Engineer: The target is phosphoribosylpyrophosphate synthetase from Hymenobacteraceae: MELEEFNDLEEALAFLQSQGYTHTFHCDQNGWKCKETGQVYAPDQVALERCHRFQRWRRAHKVAVLYQVSVQDGTKGVIIDCCSTYGNALAGEYLLQMKLRQIKSEASGPLRP

The starting minibinder is: GPLKKFYEFSIEVEEEKDEDGEIYYWVFLVVRRKGRAPQMRMPYYAKDEAQVKAQRARYERNGKRIVRELDAEAN

Analyst: All structures and binding outcomes here are computed predictions, not measurements.

Engineer: What does F28→Y do in the binder's second strand?

Analyst: Predicted binding is improved, making this candidate the running best. Phenylalanine only grazes target R53, whereas tyrosine hydrogen-bonds to it. The added hydroxyl probably gives that arginine a polar partner while preserving the ring.

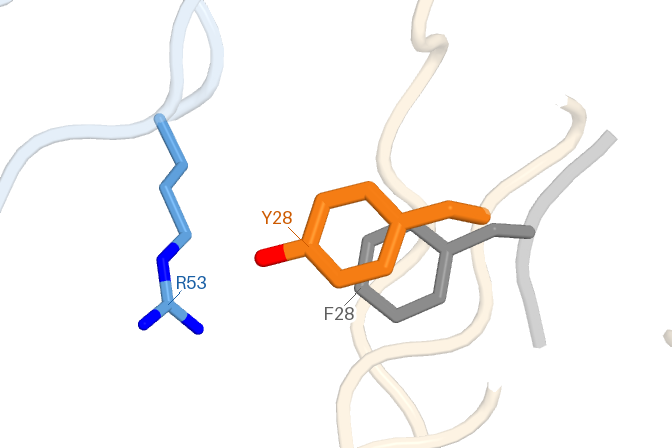
F28→Y beside target R53, with the old side chain gray, the new one orange and target residues blue. Only one of the repeated predictions is pictured each time, with dashes for its possible hydrogen bonds; only those that persist from model to model count as bonds in the text.

Engineer: And W26→F, on the same strand?

Analyst: It is predicted to diminish binding, so W26 stays. Tryptophan lies against target R53, V63 and V65, while phenylalanine misses V65. The smaller ring seems to cover this patch less well.

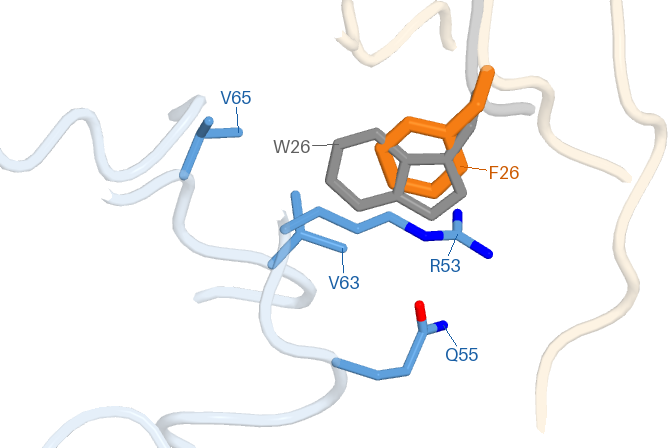
W26→F with target R53, Q55, V63 and V65.

Engineer: What about Y24→F, also in strand two?

Analyst: This replacement is predicted to be beneficial and is carried forward. Tyrosine brushes target Q55, and phenylalanine has no lasting contact. Binder E19 now meets target W57, so the benefit may be indirect.

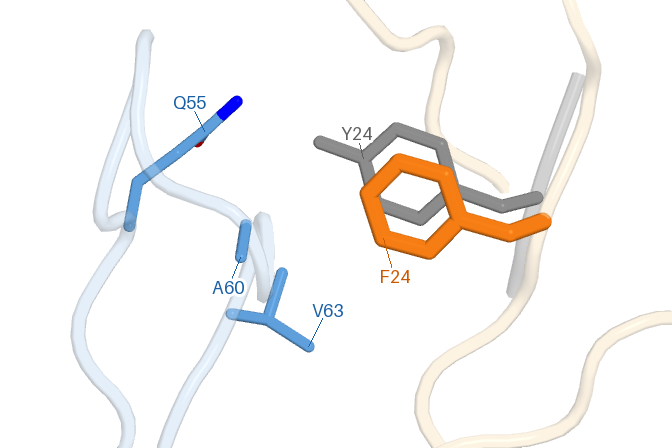
Y24→F with target Q55, A60 and V63.

Engineer: How does R65→V fare in the binder's helix?

Analyst: Predicted binding is sharply reduced. Arginine hydrogen-bonds to the backbone of target L96, which valine's short, nonpolar side chain cannot do. The binder shifts and its M42 leaves target Y67, suggesting that the bond helps position it.

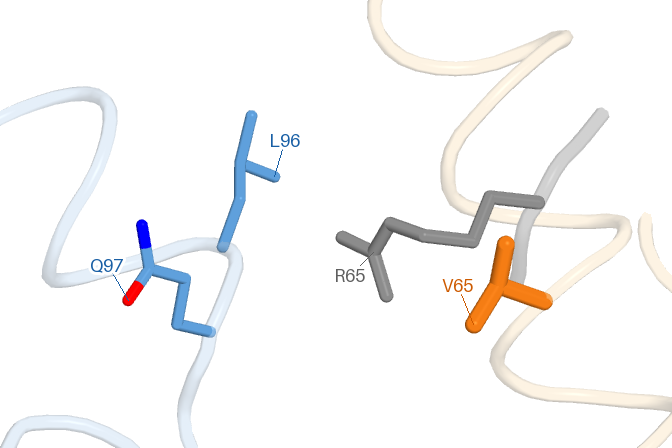
R65→V with target L96 and Q97.

Engineer: And binder Q55→G, in that helix?

Analyst: It is predicted to be neutral, and the running best stands. Neither residue holds a contact with the target, which may be why removing the side chain matters little.

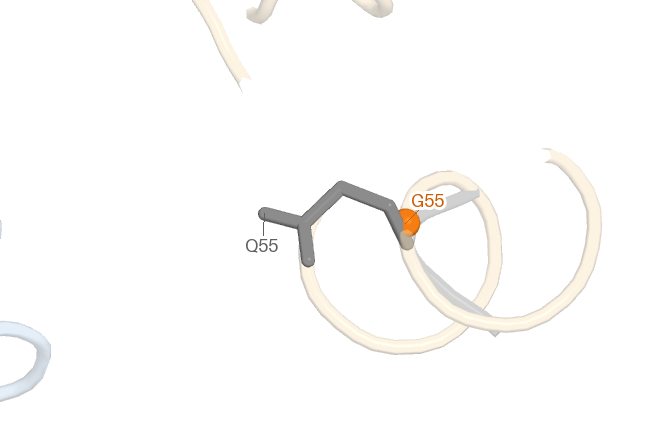
Binder Q55→G, with the old binder overlaid on the new pose and no target residue near enough to draw.

Engineer: What happens with N62→R, further along the helix?

Analyst: That is predicted to diminish binding greatly. Asparagine rests against target L96, and arginine adds hydrogen bonds to the backbone of target L96 and M98. However, the binder moves, losing contacts from its E19 to target W57 and its V31 to target L100, plus its R58 hydrogen bond to target G92. Accommodating the longer side chain apparently costs more than the new bonds repay.

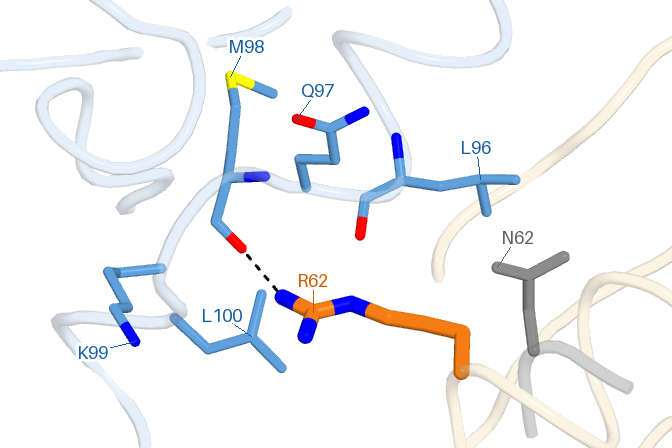
N62→R with target L96 through L100.

Engineer: And E73→Y, near the helix's end?

Analyst: It is predicted to be strongly deleterious. Neither residue steadily engages the target. Elsewhere, binder M42 and R58 lose packing against target Y67 and G92 respectively, while binder I66 gains target L100, but these changes don't clearly explain the drop.

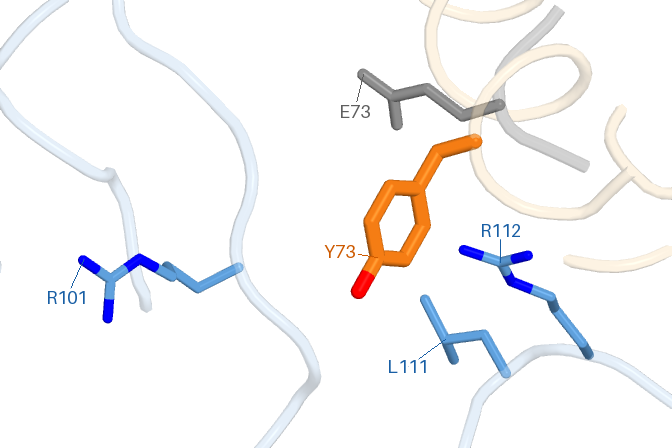
E73→Y with target R101, L111 and R112.

Engineer: What about Y7→F in the first strand?

Analyst: Predicted binding is essentially unchanged, so Y7 stays. Neither ring has a stable target contact, though binder Q39 now touches target I103.

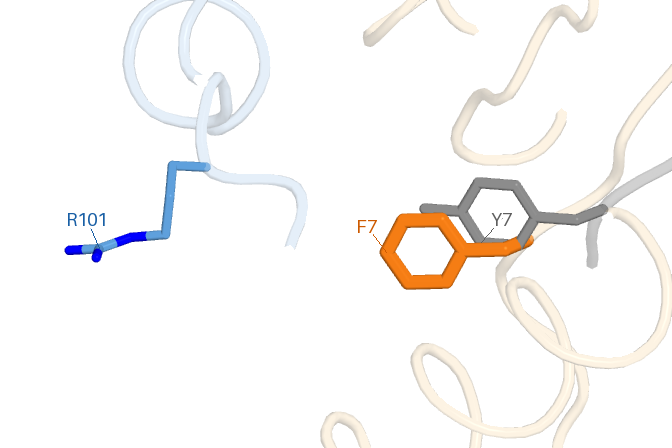
Y7→F near target R101.

Engineer: How do the loop replacements E19→M and P38→R do together?

Analyst: They are predicted to boost binding greatly, and this candidate becomes the running best. Methionine keeps glutamate's contact with target W57 and adds A60, plausibly suiting those nonpolar residues better. Arginine reaches target Q102 and I103, where proline had no regular partner. Binder M42 also trades target Y67 for L48 and L95. Neither replacement can be credited alone.

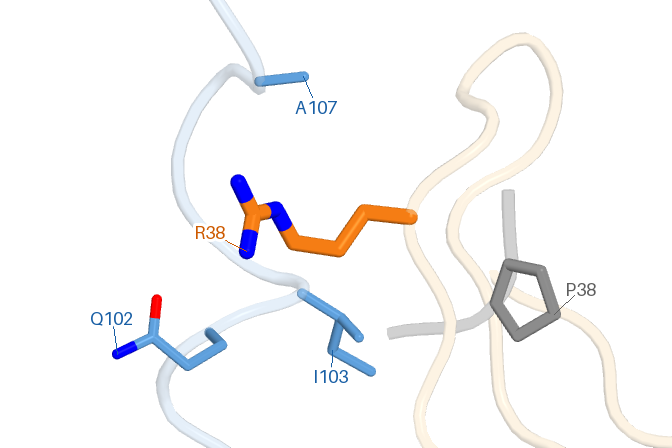
P38→R with target Q102, I103 and A107, the old binder overlaid on the new pose.

Engineer: What if Y7→F is paired with A37→P in a loop?

Analyst: The pair is predicted to be neutral and isn't kept. Binder Y7 now lies against target I103, and phenylalanine does likewise, so the hydroxyl looks dispensable. Neither alanine nor proline at position 37 settles against the target.

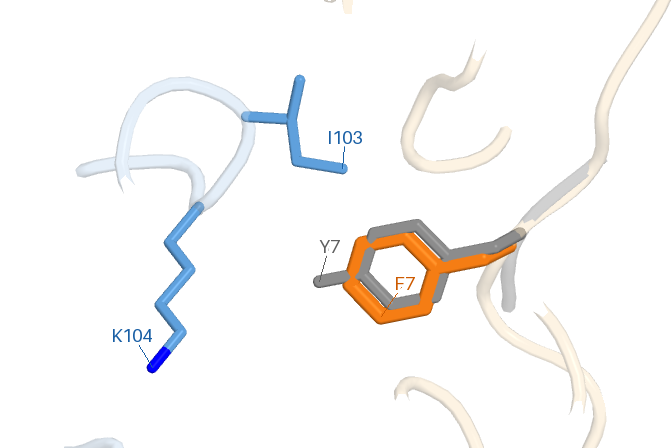
Y7→F with target I103 and K104.

Engineer: And E73→D in the helix?

Analyst: Predicted binding holds level, and E73 remains. In the running best it now forms a salt bridge with target K104, which aspartate preserves. Charge seems to matter more than length here.

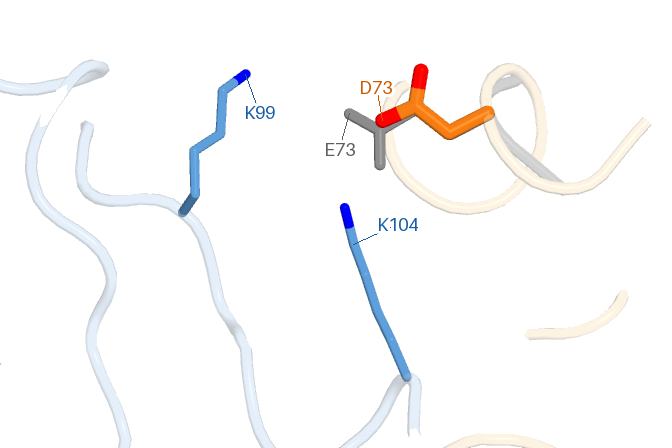
E73→D with target K99 and K104.

Engineer: What does I11→V do in strand one?

Analyst: It leaves predicted binding about the same and is set aside. Neither side chain maintains a target contact. Binder R58 loses its hydrogen bond to the backbone of target G92 without evident cost.

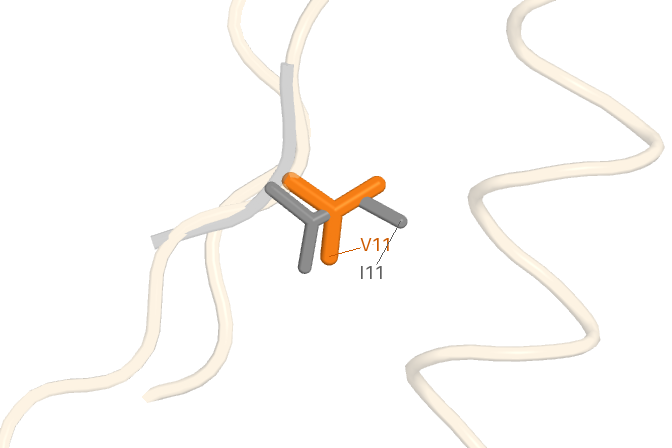
I11→V, with no target residue near enough to draw.

Engineer: How about R38→K in the loop?

Analyst: The replacement is predicted to be neutral, so R38 stays. Arginine lies along target Q102 and I103. Lysine gives up I103 but adds a hydrogen bond to Q102, perhaps an even trade between long, positive side chains.

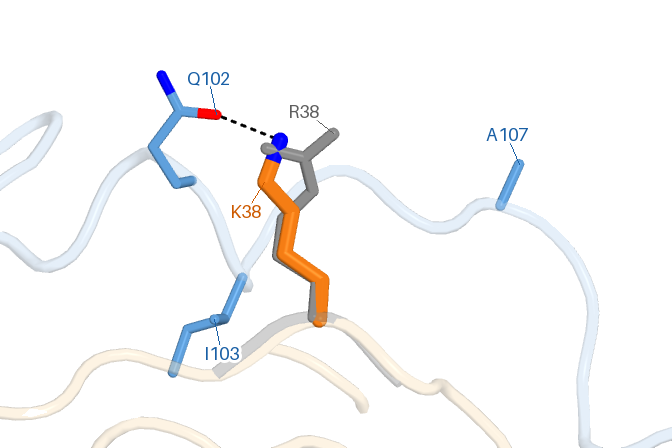
R38→K with target Q102, I103 and A107.

Engineer: And W26→Y in strand two, with M42→Y in strand three?

Analyst: Predicted binding is greatly reduced. Y26 hydrogen-bonds to target R53 and Q55 but loses V65, as phenylalanine does. Y42 keeps target L48 but swaps C51 and L95 for L96 and L100, while binder R58 comes off L96. A rigid ring may fit worse than flexible methionine, although either replacement could drive the loss.

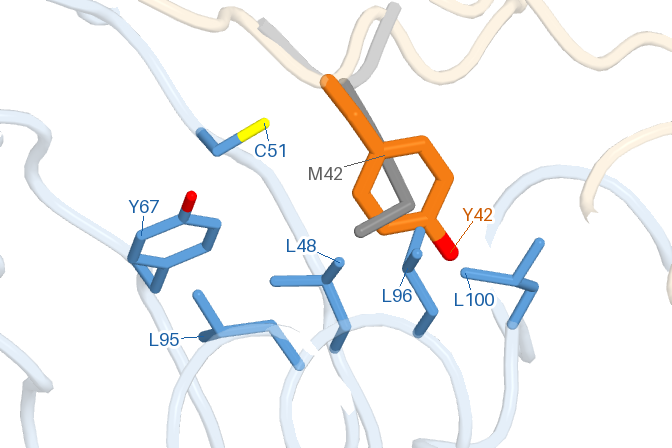
M42→Y with target L48, C51, Y67, L95, L96 and L100.

Engineer: What comes of M40→G in strand three?

Analyst: This replacement is predicted to diminish binding severely. Methionine spans target L48, E49 and R50, whereas glycine merely skims I103. Binder R38, M42 and P43 lose contacts too. Removing the side chain probably leaves a gap and may loosen the strand.

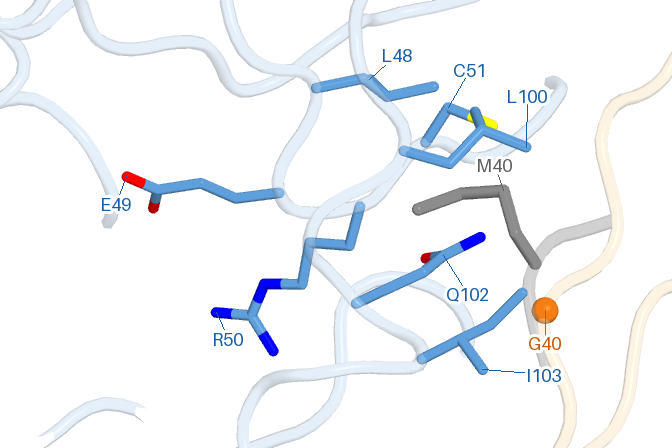
M40→G with target L48 through C51, L100, Q102 and I103.

Engineer: How does R32→K in strand two fare alongside Q39→M in a loop?

Analyst: Together they are predicted to be neutral, and neither is kept. Both positions only graze target I103, before and after, so they probably contribute little to the interface.

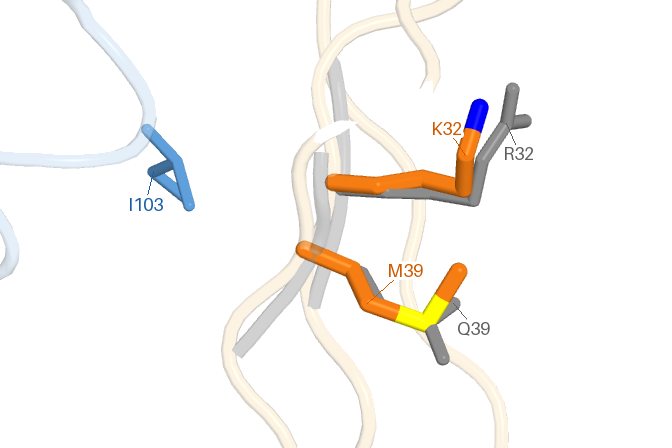
R32→K and Q39→M near target I103.

Engineer: And E14→P in strand one?

Analyst: It is predicted to be deleterious. Glutamate's salt bridge with target R53 disappears, and proline supplies no lasting contact in return. Lacking a backbone amide hydrogen, proline may also disturb the sheet.

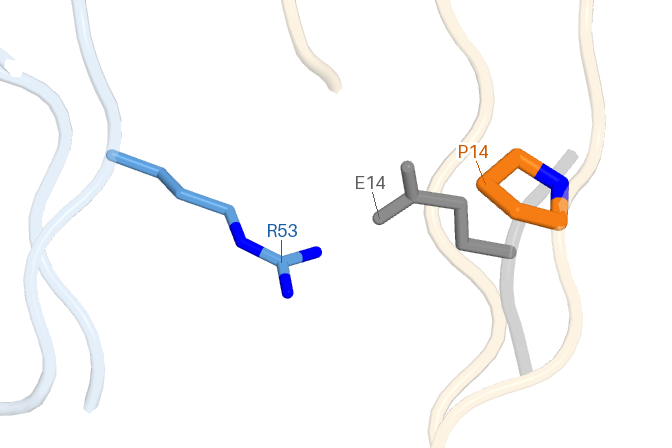
E14→P beside target R53.

Engineer: What about E16→K on that strand?

Analyst: Predicted binding is roughly unchanged, so E16 stays. A salt bridge with target R53 gives way to a positive charge near that arginine. The contacts don't explain why this is tolerated.

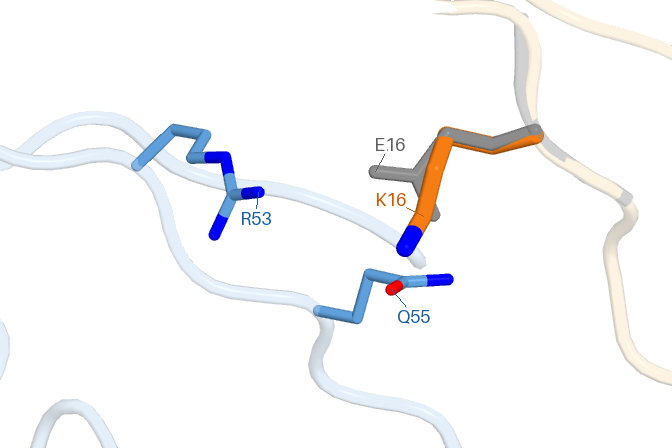
E16→K with target R53 and Q55.

Engineer: Which candidate is best overall?

Analyst: The one carrying F28→Y, Y24→F, E19→M and P38→R. Its predicted binding is greatly improved over the start, and its interface is modelled with confidence: GPLKKFYEFSIEVEEEKDMDGEIFYWVYLVVRRKGRARQMRMPYYAKDEAQVKAQRARYERNGKRIVRELDAEAN

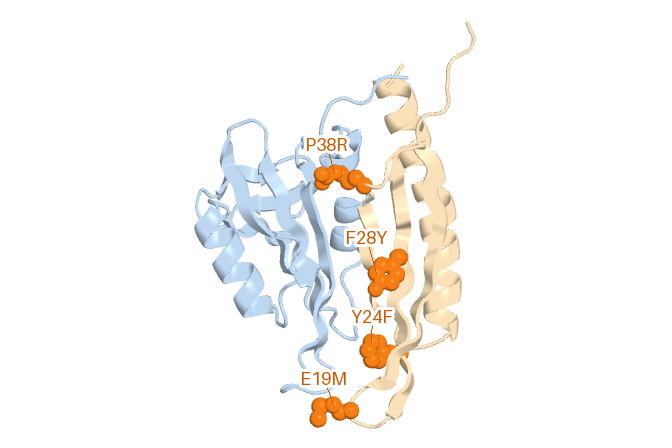
The final complex, with the target pale blue, the binder pale orange and side chains that differ from the start as orange spheres.

Engineer: What does this target want from a binder?

Analyst: The predictions favor surrounding target R53 with a hydrogen-bonding tyrosine at binder position 28, a glutamate at 14 and a tryptophan at 26 that also covers target V63 and V65. Flexible, nonpolar methionines at 40 and 42 appear to suit target L48 through C51. In the binder's helix, the preferences are a compact asparagine at 62 and an arginine at 65, both meeting target L96, and an acid at 73 facing target K104. Phenylalanine is favored over tyrosine at 24, as is pairing methionine at 19, against target W57 and A60, with a long, positive side chain at 38, against target Q102.

The predictions argue against proline at 14, a smaller ring at 26, glycine at 40, arginine at 62, valine at 65, tyrosine at 73, and tyrosines at 26 and 42 together.